Interviewer: A tryptophan sits on a loop at this site on acireductone dioxygenase from Protostomia, and a 63-residue minibinder is modelled against it.

The target sequence is MVKVWRMIDNVVDPRDQCQRNPPEPLKLEDLSEIGVLYYHVPEKSGLEKIAKERGYDSRDEITINREKMPNYDEKIKNFFEEHLHTDEEIRYIIDGHGYFDVRNKNDKWIRILSEPGDLLILPAGIYHRFTPDHDDYIHVTRLFQGLPKWEAHNRSNTTDSMNERKEYVQKIESN

The starting binder is VLIINYNLNSDKADDEEYLRKVIKEQYKKLKKLKKEMKKNGDDDSIIFYIIYKNGHKFELRLR

Folding the sequences together gives this model.
Amino acid sequence: MVKVWRMIDNVVDPRDQCQRNPPEPLKLEDLSEIGVLYYHVPEKSGLEKIAKERGYDSRDEITINREKMPNYDEKIKNFFEEHLHTDEEIRYIIDGHGYFDVRNKNDKWIRILSEPGDLLILPAGIYHRFTPDHDDYIHVTRLFQGLPKWEAHNRSNTTDSMNERKEYVQKIESN
Amino acid sequence: VLIINYNLNSDKADDEEYLRKVIKEQYKKLKKLKKEMKKNGDDDSIIFYIIYKNGHKFELRLR
């Protein structure tokens, strides 16, 4: 079961849970309201049906830890830079856990704890970031619509003006 | 299902631009193959793997 909460404003260590005080837990409906989709996929066969229906024709695997990822510390900092993509970000958690942070309609951080069997689909144009927790380990399948695009666009006035960002904002405002 | 493996023999395995070029080139060949298969009455899917030196895989499916 995926766990979602509003983040504290003054984060000291981003790899902590960073819940508010008092806690503000959220529901899956709060994710769908901002275009974030979630599926619990305990077995790989369930992933294939979703991939076919949504056109996820390609994939790879990535393991985030010091042993599996060269230049680990630099890459983790890069993952935590707030950014958007012009395509969907689709991540299936094979093992380990980590945090996906997304901006809500009020431009506040929502934190998603991802665990094995979680499939997260972040829409094109959503501002987001990622960090492992203090276990510094997660094993992920990355899926792509058609061929992968690879680009992350760090948040700026330029990305605020991108067509994919504008289309995203317009879509969630009509929810 | 037709399975095709491409062993990536380059020291540039983590170079995203190089990998994108390889994928784009192979995708064109695979689309042609898929059309020929269908023309000959073979409606099987193709699964294409790029296999890295470290054993990791990139997978592409043509359904």

How do they meet?

Designer: The structures here are computed, so every effect on binding is a prediction rather than a measurement. The binder's first helix lies against that tryptophan, target Trp150, and nearby Leu147. Its third strand pairs with the target strand around Asp57 to Arg59. Each variant is compared with the parent, the best design so far.

Interviewer: What do the binder mutations Ile23Thr and Arg61Met do?

Designer: They give a far poorer predicted binder. In the parent, helix residue Ile23 rests against target Leu147 and Trp150, while strand residue Arg61 forms a salt bridge with target Glu48. Threonine offers less nonpolar surface and methionine has no charge, so either could be responsible. The variant cannot be placed reliably.

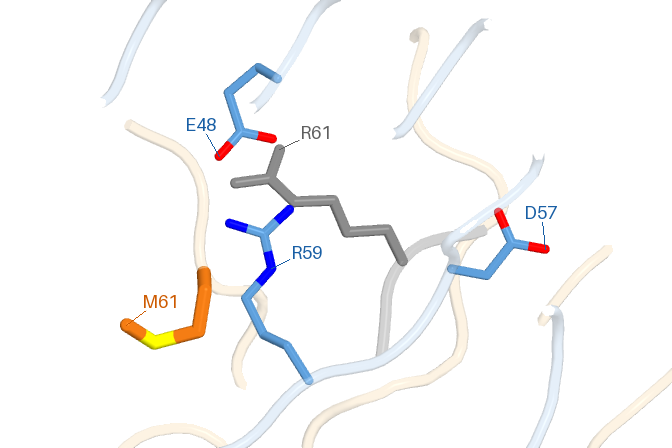
Arg61Met overlaid on the parent's pose, with the old side chain gray, the new one orange, and target Glu48, Asp57 and Arg59 blue. Each close-up shows one of several predicted models, with close polar atoms joined by dashes; some don't hold up in repeat predictions, and the text doesn't count them.

Interviewer: And Arg20Lys with Glu59Thr?

Designer: That pair is predicted to be damaging. Binder Arg20, on the helix, touches target Trp150 and pairs with Glu151, while binder Glu59 holds target Arg59 through both backbone and charge. The variant sits differently, and neither replacement keeps a steady contact.

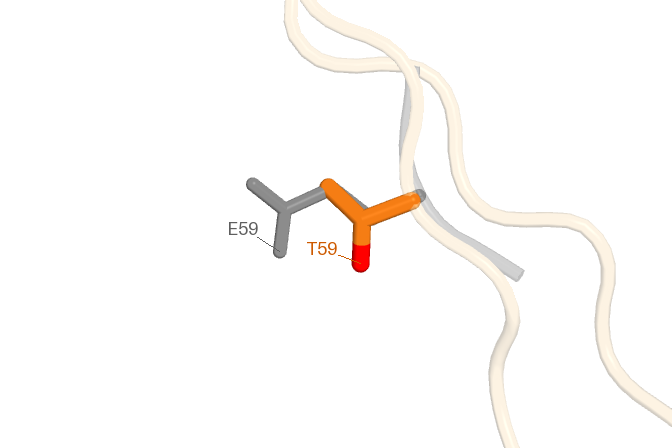
Glu59Thr, with the parent laid onto the variant's pose.

Interviewer: How about Arg20Glu with Leu30Met?

Designer: They are predicted to be tolerated, with little net change. Binder Glu20 gives up the bridge to target Glu151 but hydrogen-bonds to the backbone of Trp150. Position 30 makes no lasting contact either way. Elsewhere, binder Tyr52 and His56 gain contacts while Glu59 and Arg61 lose salt bridges, which may balance out. The parent stays.

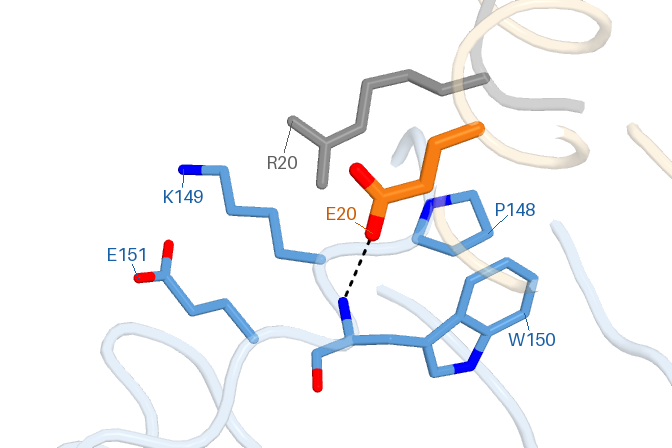
Arg20Glu beside target Pro148, Lys149, Trp150 and Glu151.

Interviewer: What happens with Phe58Trp and Arg61Lys?

Designer: This is a much poorer predicted binder, with no dependable pose. The parent's Phe58, on the third strand, fits against target Ser58 and Pro148. A larger ring may crowd that space, or lysine may fail to reproduce arginine's bridge to target Glu48.

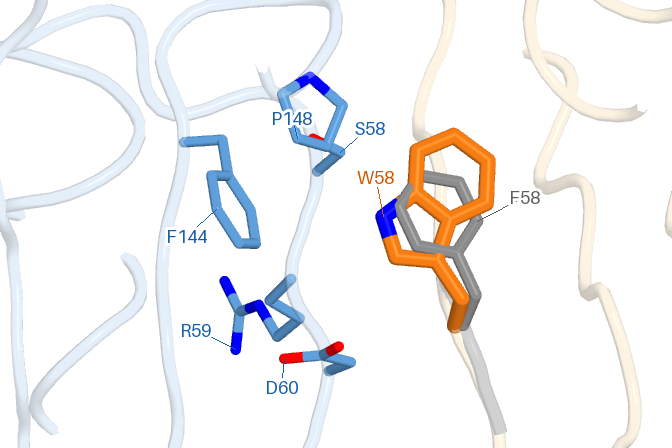
Phe58Trp among target Ser58, Arg59, Asp60, Phe144 and Pro148.

Interviewer: And Phe58Tyr with Arg61Glu?

Designer: Together they are predicted to be severely damaging, and again the placement is uncertain. Tyrosine adds a hydroxyl to the ring beside target Pro148, and glutamate puts a negative charge where arginine paired with target Glu48. Both are plausible costs, but this variant cannot separate them.

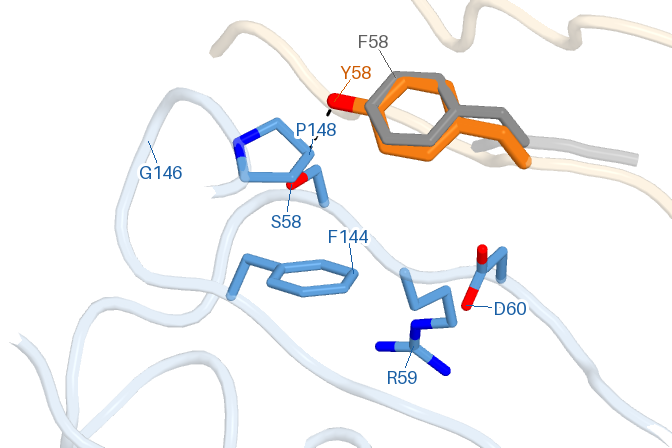
Phe58Tyr with target Ser58, Phe144, Gly146, Pro148 and their neighbours.

Interviewer: What about Glu16Phe and Leu60Lys?

Designer: The variant is a poorer predicted binder. In the parent, helix residue Glu16 leans on target Trp150, and strand residue Leu60 lies against target Asp57, Ser58 and Leu147. The pose changes and both positions disengage. A charge may be unwelcome beside that target leucine, though the helix mutation could also contribute.

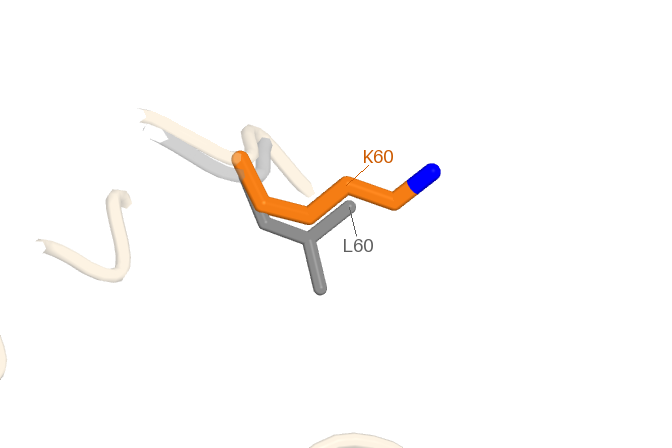
Leu60Lys, with the parent superimposed on the variant's pose.

Interviewer: What does Leu19Gln do alone?

Designer: It is predicted to be damaging. Both side chains reach from the helix to target Trp150, and binder His56 and Phe58 even gain contacts, so the contacts do not explain the loss. Polar glutamine may simply cover the indole ring less well.

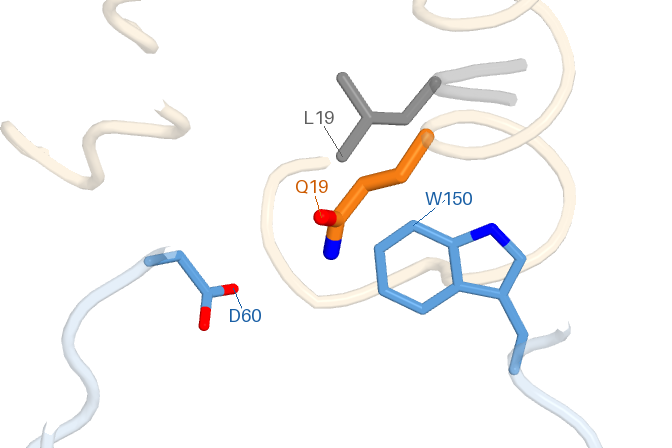
Leu19Gln with target Asp60 and Trp150.

Interviewer: Suppose Phe58Tyr comes with Leu60Tyr?

Designer: That makes a poorer predicted binder. The parent's residues meet target Ser58 and the loop at Leu147 and Pro148, whereas neither tyrosine holds a contact in the altered pose. Burying hydroxyls without hydrogen-bond partners could be the difficulty.

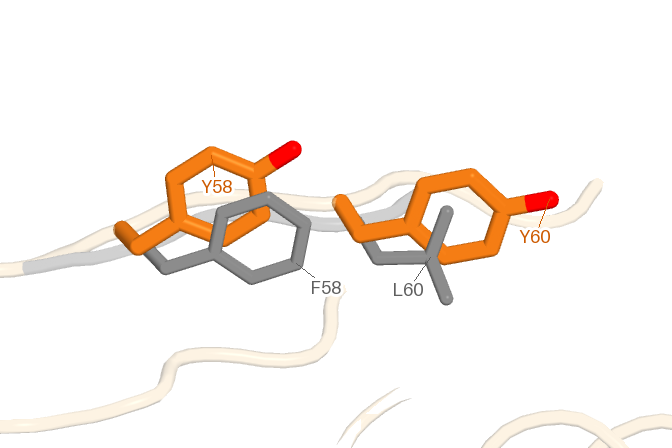
Leu60Tyr and Phe58Tyr, with the parent laid onto the variant's pose.

Interviewer: And Lys57Gln with Phe58Tyr?

Designer: This combination is predicted to be damaging. Binder Lys57 only grazes target Arg59, Asp60 and Glu61, while binder Phe58 is more firmly engaged. That makes the ring a suspect, but with paired mutations and no trustworthy pose, the cause stays open.

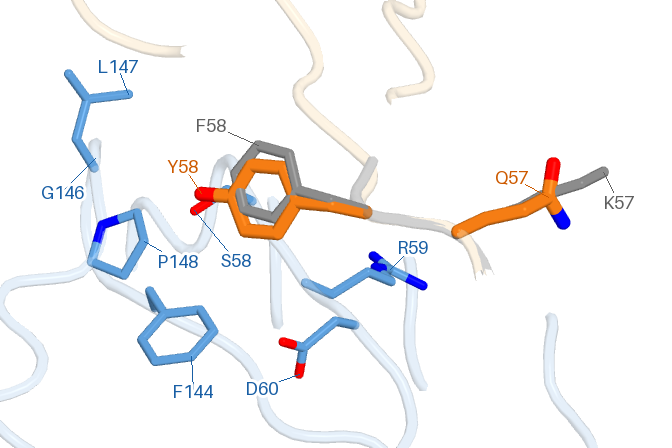
Phe58Tyr and Lys57Gln overlaid on the parent's pose, near target Ser58, Arg59, Asp60, Phe144 and Pro148.

Interviewer: What does Arg20Asp do alone?

Designer: It gives a better predicted binder, which becomes the parent. Binder Asp20 loses the salt bridge to target Glu151, but stays against Trp150 and adds a hydrogen bond to it. The short carboxylate seems to suit this spot, whereas the longer glutamate bonds to the backbone and brings no net gain alongside Leu30Met.

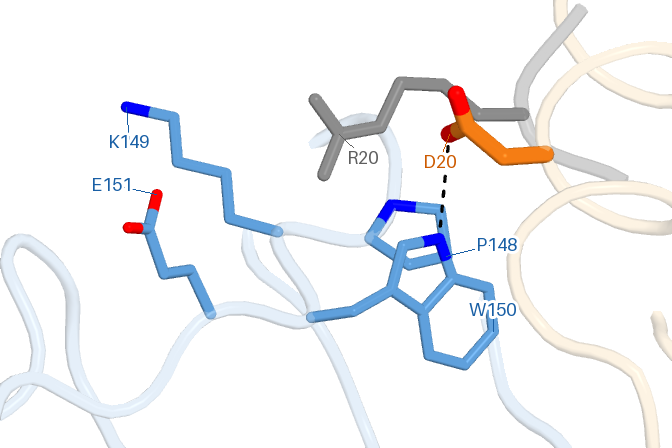
Arg20Asp beside target Pro148, Lys149, Trp150 and Glu151.

Interviewer: On that parent, what about Tyr27Val and Leu60Tyr?

Designer: They are predicted to be strongly damaging. Binder position 27, on the helix, still touches target Leu147, and position 60 still meets target Asp57, Ser58 and Leu147, so the contacts offer no explanation. Valine may cover less surface, or the new hydroxyl may fit badly.

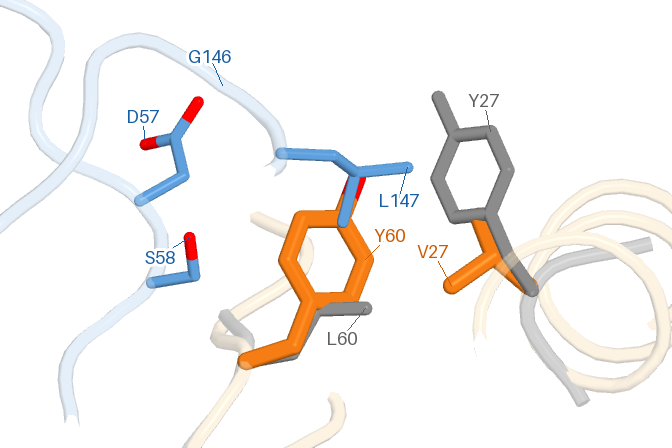
Leu60Tyr and Tyr27Val with target Asp57, Ser58, Gly146 and Leu147.

Interviewer: And Leu19Gln with Leu60Phe?

Designer: The pair is predicted to be advantageous, and both mutations carry forward. Binder Phe60 keeps leucine's contacts and extends to target Gly146. Gln19 stays on target Trp150, binder Ile23 reaches target Pro148, and binder His56 hydrogen-bonds to target Asp60. Since Leu19Gln alone hurts the earlier parent, the broader nonpolar ring is the likelier source of the gain, though the backgrounds differ.

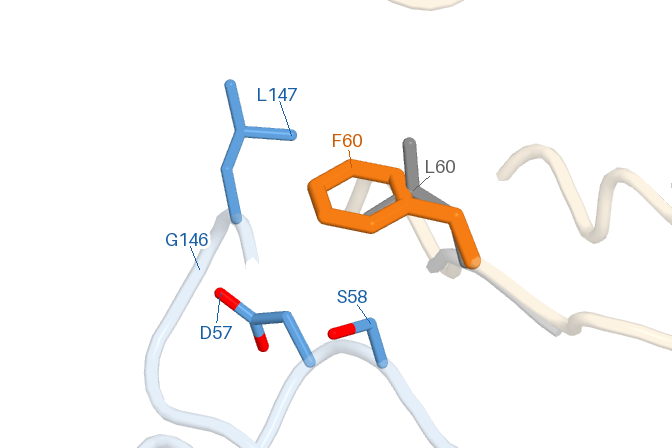
Leu60Phe with target Asp57, Ser58, Gly146 and Leu147.

Interviewer: How do Asp14Asn and Leu30Met fare?

Designer: This variant is a better predicted binder and takes over as parent. Binder Asp14, in a loop, forms a salt bridge with target Lys75, whereas Asn14 only brushes that lysine and Pro70. Met30 has no steady target contact. Binder Ile23 shifts from target Pro148 to Leu147, and Phe60 loses touch with target Asp57 and Gly146. None of this clearly accounts for the improvement.

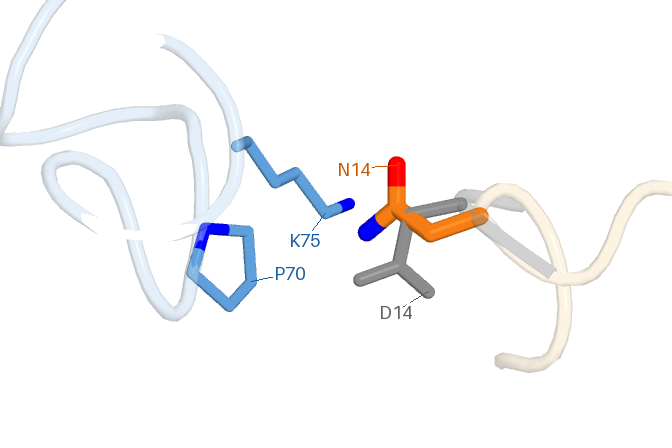
Asp14Asn near target Pro70 and Lys75.

Interviewer: What about Phe58Tyr by itself?

Designer: It is predicted to be highly damaging. In this parent, Phe58 nestles among target Ser58, Arg59, Asp60, Phe144 and Pro148. With tyrosine, the binder adopts another pose and those contacts vanish. The hydroxyl is the only difference, which suggests a snug pocket with no room or partner for it.

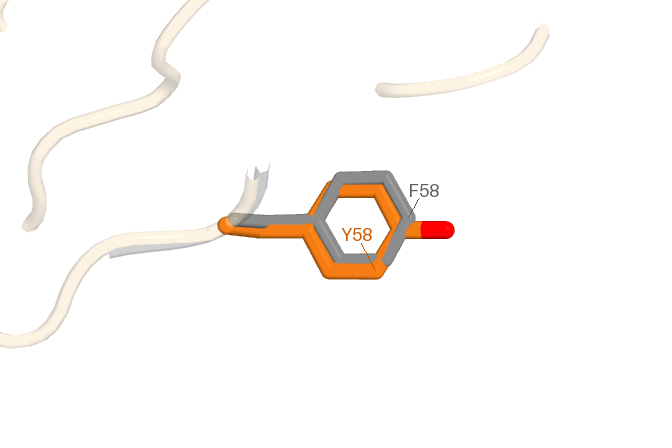
Phe58Tyr, with the parent superimposed on the variant's pose.

Interviewer: And Gln19Glu with Phe58Asp?

Designer: The result is a far poorer predicted binder, with no reliable placement. Aspartate removes the ring from that pocket and could repel target Asp60. Glutamate also adds a charge where binder Gln19 meets target Trp150, so the blame may be shared.

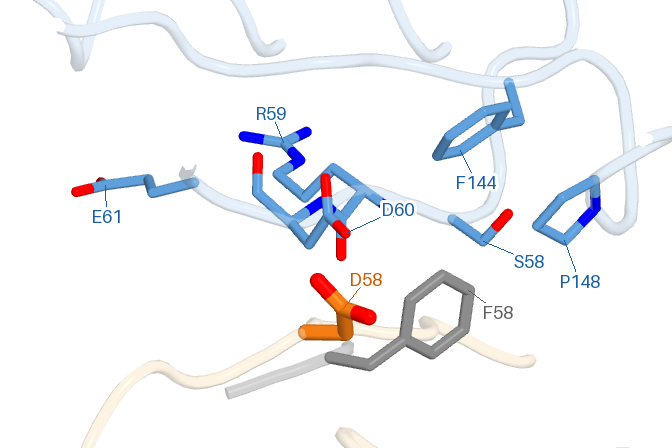
Phe58Asp overlaid on the parent's pose, near target Ser58 through Glu61, Phe144 and Pro148.

Interviewer: What comes of Glu16Pro and Arg63Leu?

Designer: They are predicted to be very damaging. The binder's terminal Arg63 lies along target Lys52 and pairs with Asp57, and leucine does neither. On the helix, positions 16 and 19 lose target Trp150, and Ile23 loses target Leu147. Proline may disturb the helix, compounding the missing salt bridge.

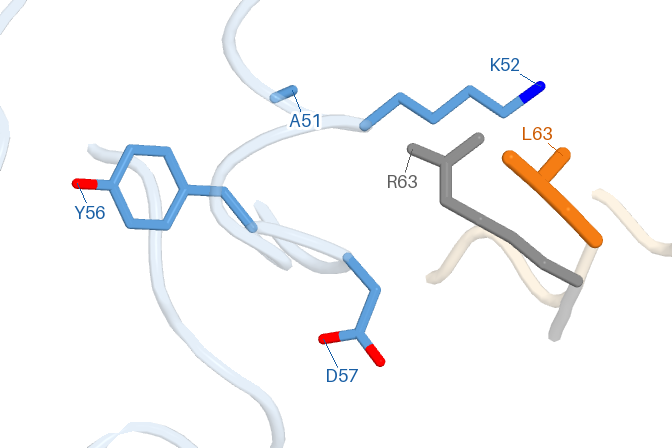
Arg63Leu with target Ala51, Lys52, Tyr56 and Asp57.

Interviewer: How about Asn14Asp and Ile47Leu?

Designer: These are predicted to be tolerated, without a clear gain, so the parent is kept. The restored Asp14 only skims target Lys75, and position 47, on the binder's second strand, makes no steady contact. Binder Arg61 loses its bridge to target Glu48 but also moves away from the like charge of target Arg59, perhaps an even trade.

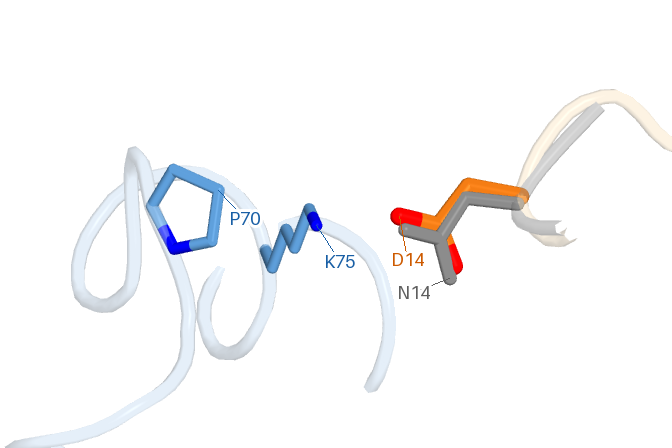
Asn14Asp near target Pro70 and Lys75.

Interviewer: And Glu16Arg with Glu59Leu?

Designer: That is a much poorer predicted binder. The parent's Glu16 touches target Trp150, and its Glu59 lies against target Arg59, backbone bonded to backbone. The pose changes and both positions lose contact. Leucine could in principle make the same backbone bond, so the shift toward positive charge may matter, but neither mutation is isolated.

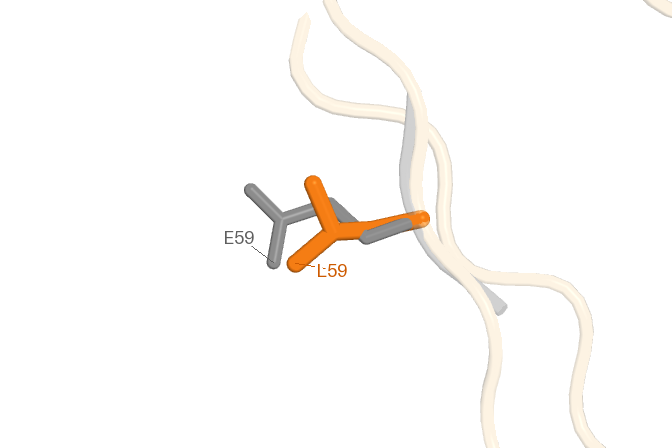
Glu59Leu, with the parent laid onto the variant's pose.

Interviewer: Which design comes out best overall?

Designer: The one carrying Asp14Asn, Leu19Gln, Arg20Asp, Leu30Met and Leu60Phe. It is a far better predicted binder than the start, and its interface is modelled with confidence.

Its sequence is VLIINYNLNSDKANDEEYQDKVIKEQYKKMKKLKKEMKKNGDDDSIIFYIIYKNGHKFEFRLR

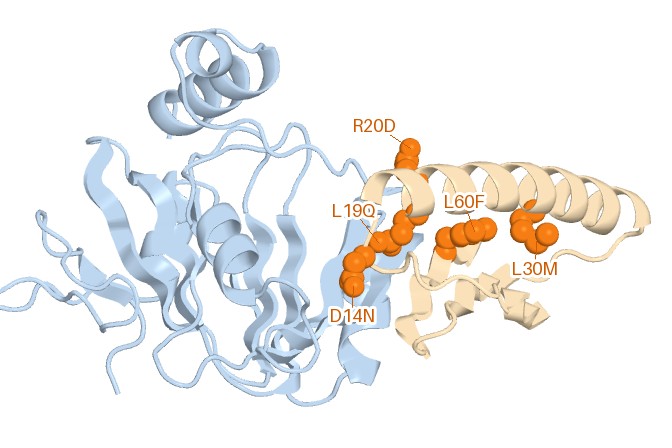
The final complex, with the target pale blue, the binder pale orange, and side chains that differ from the start as orange spheres.

Interviewer: So what does this target want from a binder?

Designer: The predictions favor a strand that pairs with the target backbone at Asp57 and Arg59 and presents phenylalanines at binder positions 58 and 60. Phe58, beside target Phe144 and Pro148, is the clearest requirement, since even an added hydroxyl is costly. Phe60 covers target Ser58 and Leu147. Variants with lysine or tyrosine there fare worse, although each carries another mutation.

They also favor a helix covering the target's tryptophan loop. Binder Asp20 supplies a short hydrogen-bonding side chain for Trp150, flanked by Glu16 and Gln19, though glutamine shows no benefit alone. Binder Ile23 and Tyr27 offer nonpolar surface to target Leu147.

Around that core, the best design places binder His56 by target Asp60, Glu59 by target Arg59, Arg61 by target Glu48, and Arg63 by target Asp57. Their individual worth is unresolved, but the predictions favor keeping these polar partners, avoiding proline in the contacting helix, and keeping hydroxyls and charges out of binder positions 58 and 60.